Our target is a fimbrial protein from Enterobacterales, with this sequence: MKIKTISAIAALMLTGSVYAASGDVVGTQDVTINGSIVNSTCNVSFPNDYTFAPINLSLWKSAQIQDALDSQEIGNITLSGCPASTEFNYKITTPHVTQGNVWQADAVTSDTGDVIEAVGLRMMLGANDIANVAKLDGTVQGLGTSDANGNLTVPVYAAIVKRGNPVAQDGADWTGNFKGVFTYTVSYK

And here is the 91-residue minibinder we start from: GIEELLDSLEGMDVEEQVEVMIEVNRIVEEGPSEDEELYDRIERAFQQVQRNVMDDLIDAAHEGDPEAKAKLARLKARIVASYRSFLARRQ

The predicted pose of the binder on its target:
């Protein structure tokens, strides 16, 4: 049975010396309770936020287009308590994947969120190698297979990539802080 | 002209794009211009073609196709060399 509104109940309060009787309704509200029953104690953890060391502008300008100016292991995707010897998939999404370029995200300025197409971000899973670059458009890819104890640890790397020279609104070289935001999802294969 | 060549890039594969950019670079080397907006457009096109070549190189690495990877690495070297030449004259 649905109870459509409570807001009108307060308007029905009588003035004067009439006292509310026991059992008078003060209010009614629907509540939704969501839950699930799952067949696994499988847990996943993801890398924490990571901050690269600053890159000098002159180093940036001298680098080749598509060079990784810095590339670091940023943490792990860790599965524990999962079914043993089981295959897992992942996907990664980001709001600023360039159309036609699933391998990189465009960075945004930390202060205003403006896209900086000249600054690219890559993620690599398993090894710091171009063969391990992740698609960032939500394409499902293989993560790995859990061991006999139901564990899987996959190192995650991120790279800052030169796509061009960033320019401020006045045409000068841009300097400042940038970021990328990524959403990981891990699933059974 | 140069602008027509640049307009045509969007419909090309990366090998064709590299050849177009090498031709554009040759044209401006032989007939320098004072049109800074044209040079800005050429520079952006060079950067985009380099990105497109790298995307295909990543694809080839994922596919485990060593012949395609080697071909794309050579294309990358060609476009990088042409771009460096263009930048050196622009300075």
């Amino acid at each position: 049975m649905k109870i459509k509104t409570i807001s009108a109940i307060a308007a029905l309060m009588l003035t004067g010396s009439v006292y509310a009787a026991s059992g008078d309704v003060v209010g009614t509200q629907d509540v939704t309770i969501n839950g699930s029953i799952v067949n696994s104690t499988c847990n996943v953890s993801f890398p924490n936020d990571y901050t690269f060391a600053p890159i000098n502008l002159s180093l940036w300008k001298s680098a080749q287009i598509q060079d990784a100016l810095d590339s670091q292991e940023i943490g792990n995707i860790t599965l524990s308590g999962c079914p043993a010897s089981t295959e897992f998939n992942y996907k990664i999404t980001t709001p600023h994947v360039t159309q036609g370029n699933v391998w990189q995200a465009d960075a945004v300025t930390s202060d205003t969120g403006d896209v900086i197409e000249a600054v690219g971000l890559r993620m690599m899973l398993g090894a710091n190698d171009i063969a391990n670059v992740a698609k960032l458009d939500g394409t499902v890819q293989g993560l790995g297979t859990s061991d006999a104890n139901g564990n899987l640890t996959v190192p995650v790397y991120a790279a800052i990539v030169k796509r061009g020279n960033p320019v401020a609104q006045d045409g000068a070289d841009w300097t400042g802080n940038f970021k990328g935001v990524f959403t990981y999802t891990v699933s059974y294969k | 002209g140069i602008e027509e060549l640049l307009d045509s890039l969007e419909g090309m594969d990366v090998e064709e794009q590299v050849e177009v950019m090498i031709e554009v670079n040759r044209i401006v080397e032989e007939g320098p211009s004072e049109d800074e907006e044209l040079y800005d457009r050429i520079e952006r096109a060079f950067q985009q073609v380099q990105r497109n070549v790298m995307d295909d190189l990543i694809d080839a690495a994922h596919e485990g196709d060593p012949e395609a990877k080697a071909k794309l690495a050579r294309l990358k070297a060609r476009i990088v060399a042409s771009y460096r030449s263009f930048l050196a004259r622009r300075q």

The site is mostly loops. The binder's third helix runs from the target's Ile65, Gln66 and Arg163, past Asn101 and Trp103, to a nonpolar patch of Ile130, Ala131 and Val133. Its fourth helix sits beside the target's Gln64 and Ile65. However plausible they sound, all the structures and binding effects here are computed, not measured. Each step modifies the best design so far, which I'll call the template.

We begin in the fourth helix. Carrying lysine 76 to arginine, the binder is predicted to attach more firmly. The lysine has no lasting partner, whereas arginine forms a salt bridge with the target's Asp67 and a hydrogen bond to the backbone of its Ile65. The broad guanidinium group probably suits this loop because it can engage both together. This becomes our template.

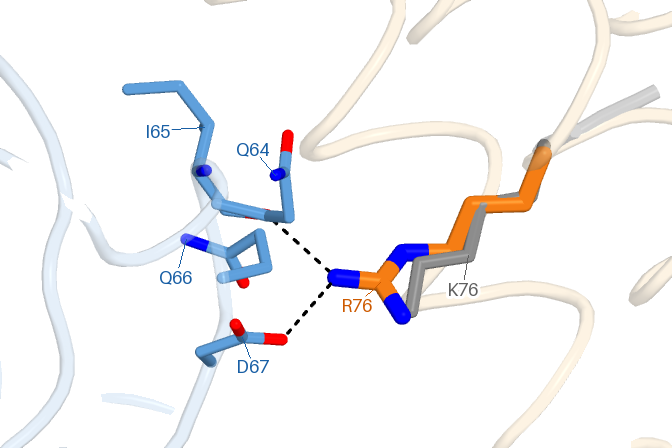
Lysine 76 to arginine, with the old side chain gray, the new one orange, and target residues Gln64 through Asp67 blue. The close-ups each come from a single predicted structure, whose polar contacts are dashed; the discussion ignores those that don't recur across predictions.

Next is isoleucine 58 to methionine, in the third helix, and the variant is modelled as a worse binder than the template. Methionine keeps isoleucine's contacts with the target's Trp103 and Val133 and adds Arg122, but the binder's Asp55 comes away from that tryptophan. A stiffer, branched side chain may fit better here. We keep isoleucine.

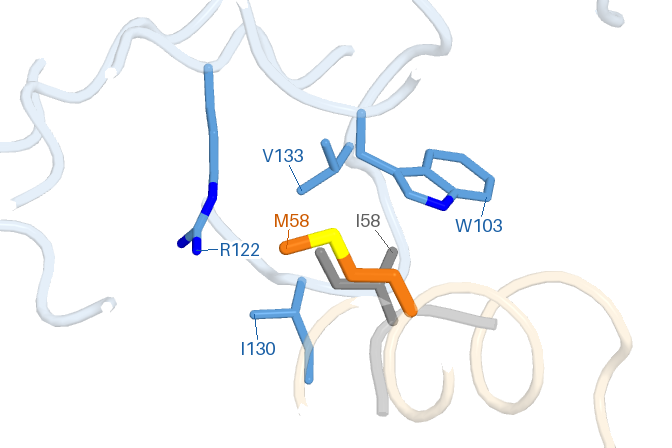
Isoleucine 58 to methionine, among target residues Trp103, Arg122, Ile130 and Val133.

Now we pair aspartate 55 to isoleucine with arginine 76 to leucine. Against the template, this likely loses heavily on binding. Leucine gives up the arginine's salt bridge and hydrogen bond. Ile55 still touches the target's Asn101 but cannot hydrogen-bond through its side chain, and binder positions 55 and 59 both lose the target's Trp103. I suspect the missing arginine, though this step cannot separate the replacements. Neither stays.

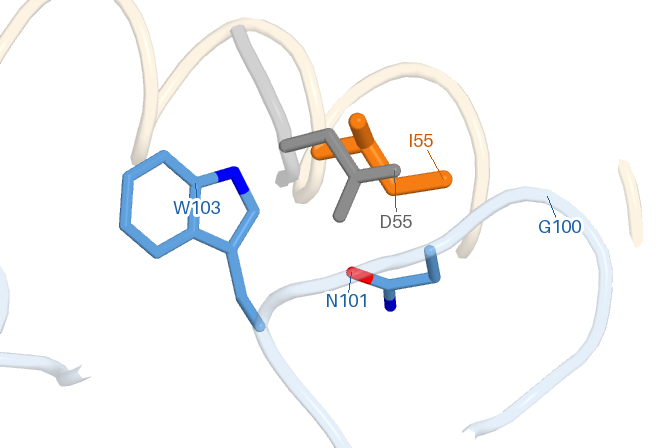
Aspartate 55 to isoleucine, beside target residues Gly100, Asn101 and Trp103.

After arginine 76 to glutamate, predicted binding moves sharply downward. The variant cannot be placed reliably on the target, so we have no new contacts to read. Plausibly, an acid facing the target's Asp67 turns attraction into repulsion. Arginine stays.

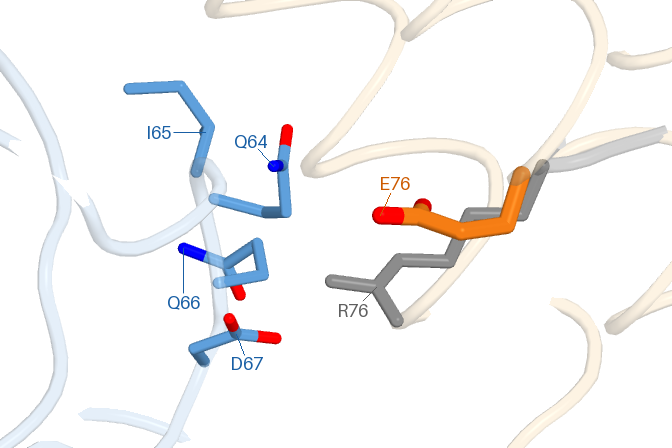
Arginine 76 to glutamate, laid onto the earlier design's pose beside target residues Gln64 through Asp67.

With histidine 62 to arginine, in the third helix, we expect the binder to attach less firmly. Histidine rests against the target's Trp103 and Ala131 and hydrogen-bonds to the backbone of Ala131 and Val133. Arginine loses the bond to Ala131, while the binder's Asp55 and Ile58 lose touch with Trp103 and Val133, respectively. Its length may unsettle its neighbours, and we keep histidine.

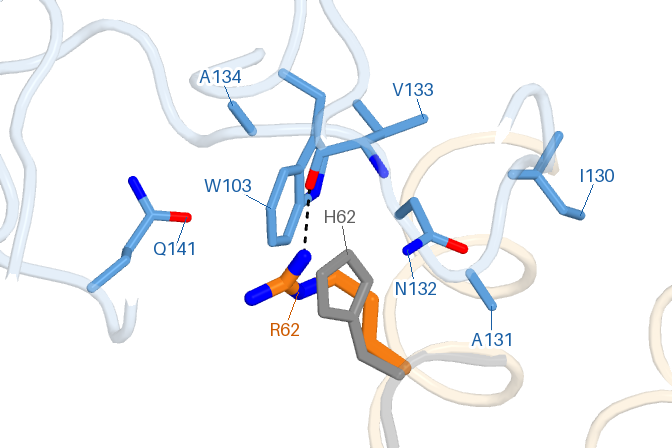
Histidine 62 to arginine, with target residues including Trp103, Ala131 and Val133.

What about histidine 62 to asparagine? This variant is predicted to be about as good a binder as the template. Some packing shifts, but the small amide preserves the hydrogen bonds to the target's Ala131 and Val133. That suggests compact hydrogen bonding matters more here than the ring. The template stands.

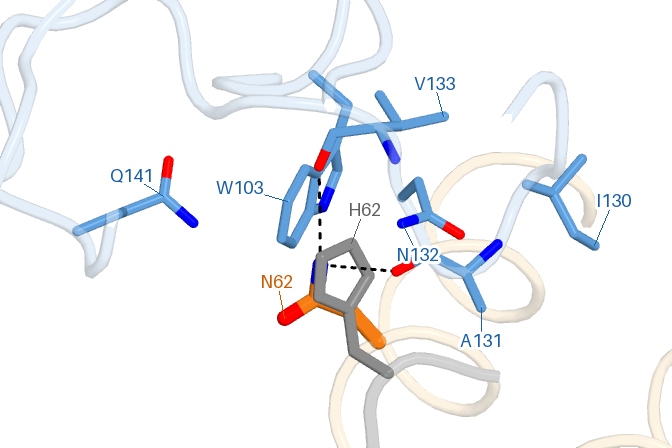
Histidine 62 to asparagine, with target residues including Trp103, Ala131 and Val133.

Earlier in the same helix, glutamine 50 to tryptophan likely loses on binding, and by a wide margin. Glutamine lies against the target's Ile65, while the variant yields no trustworthy arrangement of the complex. The indole may simply be too bulky, though that is a guess. We keep glutamine.

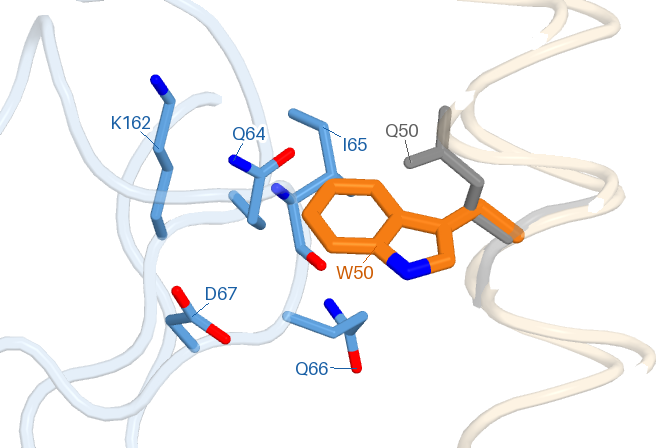
Glutamine 50 to tryptophan, laid onto the earlier design's pose near target residues Gln64 through Asp67 and Lys162.

After lysine 69 to valine, in the fourth helix, computed binding moves neither up nor down to speak of. Lysine only grazes the target's Ile130, and valine makes no persistent contact, so little seems to be at stake. Lysine remains.

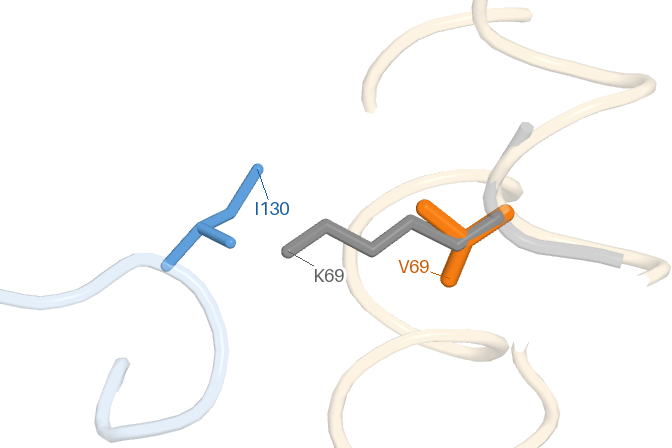
Lysine 69 to valine, near the target's Ile130.

Carrying aspartate 55 to alanine, the binder is expected to attach more firmly. Alanine still touches the target's Asn101, but gives up aspartate's hydrogen bond to it and the contact with Trp103. The binder's His62 also stops packing against the target's Ala131. Those losses don't explain a gain. Perhaps stripping water from a carboxylate costs more than its hydrogen bond repays. Alanine joins the template.

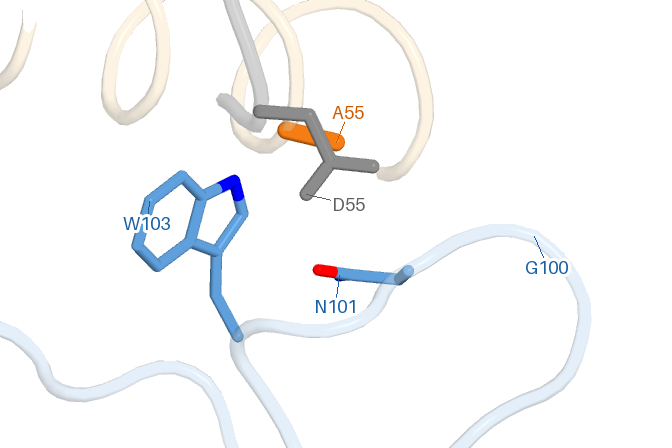
Aspartate 55 to alanine, beside target residues Gly100, Asn101 and Trp103.

Glutamine 47 to tyrosine, in the third helix, gives a binder modelled as roughly the template's equal. Tyrosine keeps the contact with the target's Ile65 and reaches Gly164, and the binder's His62 settles back against the target's Ala131. However, the binder's Arg51 lets go of the target's Arg163. The gains and losses may cancel, and we stay with glutamine.

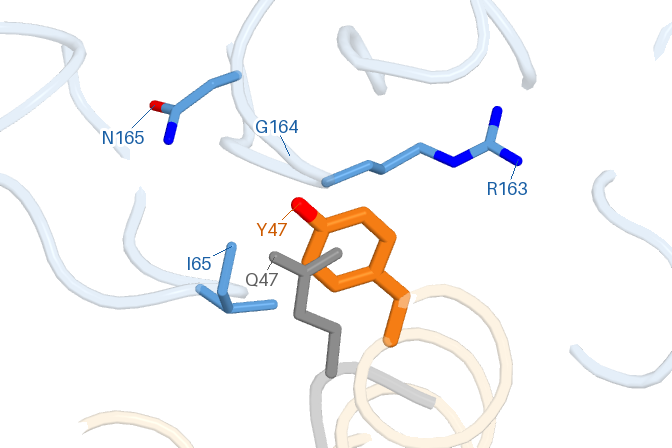
Glutamine 47 to tyrosine, with target residues Ile65, Arg163, Gly164 and Asn165.

Against the template, tyrosine 83 to phenylalanine likely ties on binding. Either ring just brushes the target's Ile65 from the fourth helix, so the hydroxyl appears dispensable. The binder's His62 again regains its packing against the target's Ala131, without evident benefit. Tyrosine stays.

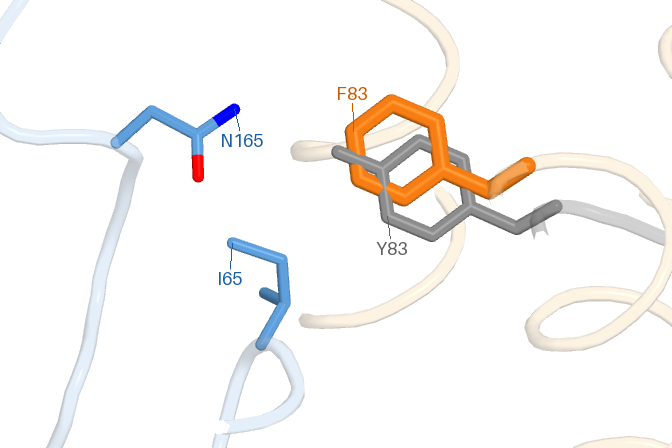
Tyrosine 83 to phenylalanine, near target residues Ile65 and Asn165.

One helical turn away, valine 80 to isoleucine leaves predicted binding about level. Both side chains only skim the target's Gln64, so the extra carbon apparently finds nothing useful to fill. We keep valine.

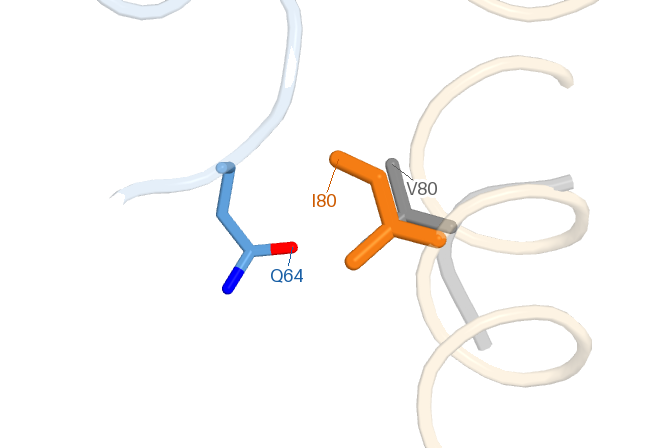
Valine 80 to isoleucine, near the target's Gln64.

With alanine 73 to glutamate, also in the fourth helix, the binder is predicted to hold on more firmly. Neither residue makes lasting contact with the target, so the contacts offer no explanation. Glutamate might steady the binder's own Arg76, a turn along the helix, but that is speculation. We carry it forward.

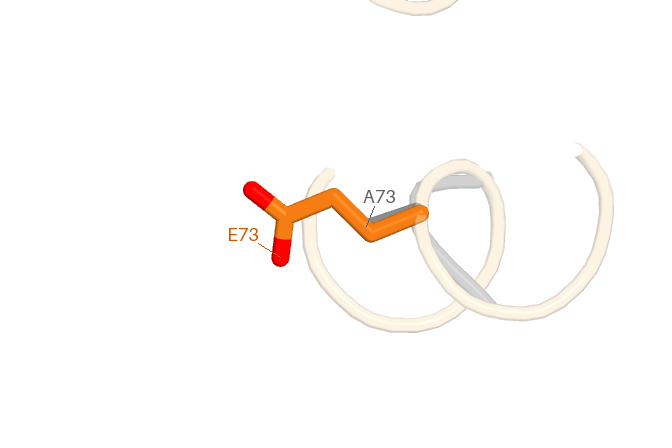
Alanine 73 to glutamate, with no target residue close enough to be drawn.

Now take arginine 51 to glycine together with arginine 84 to lysine. This variant is computed to be a better binder than the template. In the third helix, Arg51 lies against the target's Gln66 and Arg163 and hydrogen-bonds to the latter's backbone, but it also brings positive charges close together. Glycine removes that charge and only lightly meets the target's Gln66 and Asn101. In the fourth helix, position 84 grazes the target's Gln64 before and after. Relief of repulsion is a reasonable reading, but neither replacement is tested alone. Both enter the template.

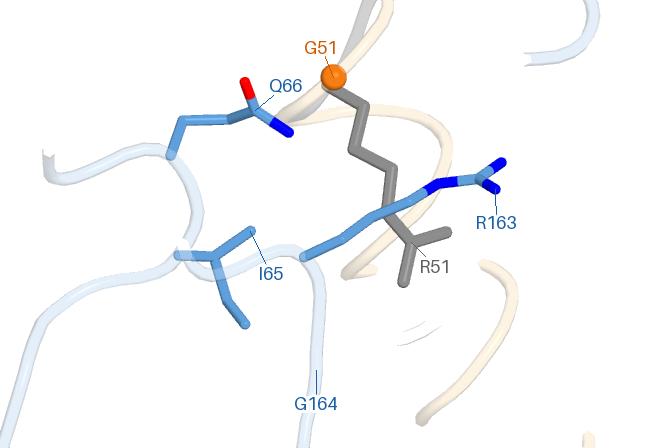
Arginine 51 to glycine, with target residues Ile65, Gln66, Arg163 and Gly164.

Aspartate 59 to glutamate, in the third helix, likely ties with this template on binding. The charge is unchanged and both acids lean on the target's Trp103, so the added length seems immaterial. Aspartate stays.

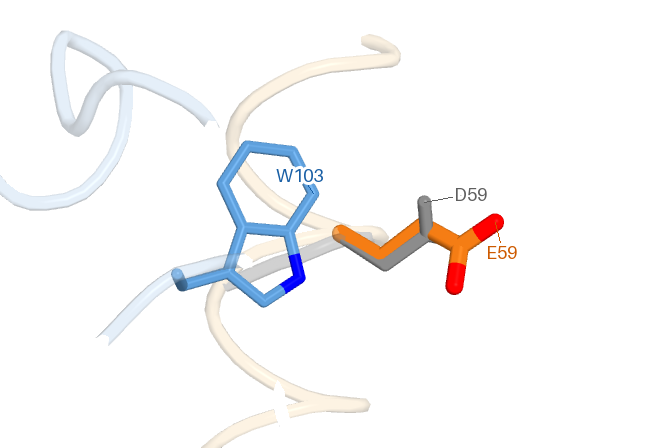
Aspartate 59 to glutamate, beside the target's Trp103.

After valine 28 to isoleucine, modelled binding hardly moves either way. This position is in the second helix, where neither side chain steadily engages the target, which fits the lack of effect. The template is unchanged.

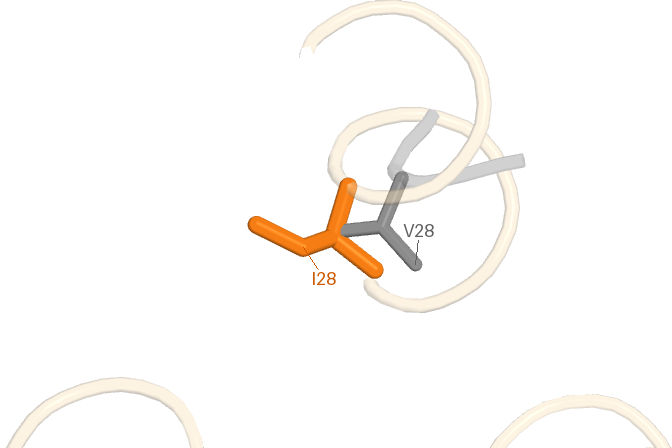
Valine 28 to isoleucine, with no target residue near enough to show.

So the best design carries lysine 76 to arginine, aspartate 55 to alanine, alanine 73 to glutamate, arginine 51 to glycine and arginine 84 to lysine. It is predicted to bind far better than the start. In its confidently modelled interface, the binder's Gln48 hydrogen-bonds to the target's Arg163, and the binder's Ala55 makes a backbone hydrogen bond with the target's Trp103.

Here is its sequence: GIEELLDSLEGMDVEEQVEVMIEVNRIVEEGPSEDEELYDRIERAFQQVQGNVMADLIDAAHEGDPEAKAKLERLRARIVASYKSFLARRQ

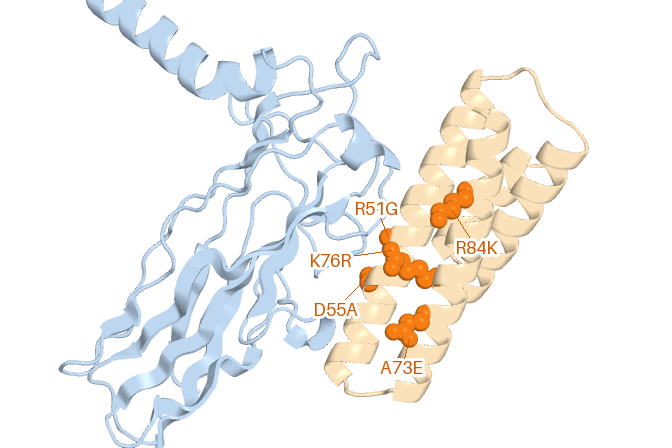
The whole final complex, with the target pale blue, the binder pale orange, and side chains that differ from the start as orange spheres.

What, then, does this target want? The predictions favor arginine at binder position 76, engaging the target's Asp67 and the backbone of Ile65. Along the third helix, they favor branched, nonpolar isoleucine at 58 against the target's Trp103 and Val133, a compact hydrogen-bonding residue such as histidine or asparagine at 62, and small, neutral alanine at 55. The binder's Gln47, Gln50, Met54, Asp59 and Ala61 supply the surrounding packing. Glutamate at 73 is favored for reasons we can't see, and glycine at 51 is supported only alongside lysine at 84.

The predictions argue against an acid at 76, and probably leucine there too, as well as tryptophan at 50, methionine at 58 and arginine at 62. More tentatively, they suggest keeping positive charge away from the target's Arg163.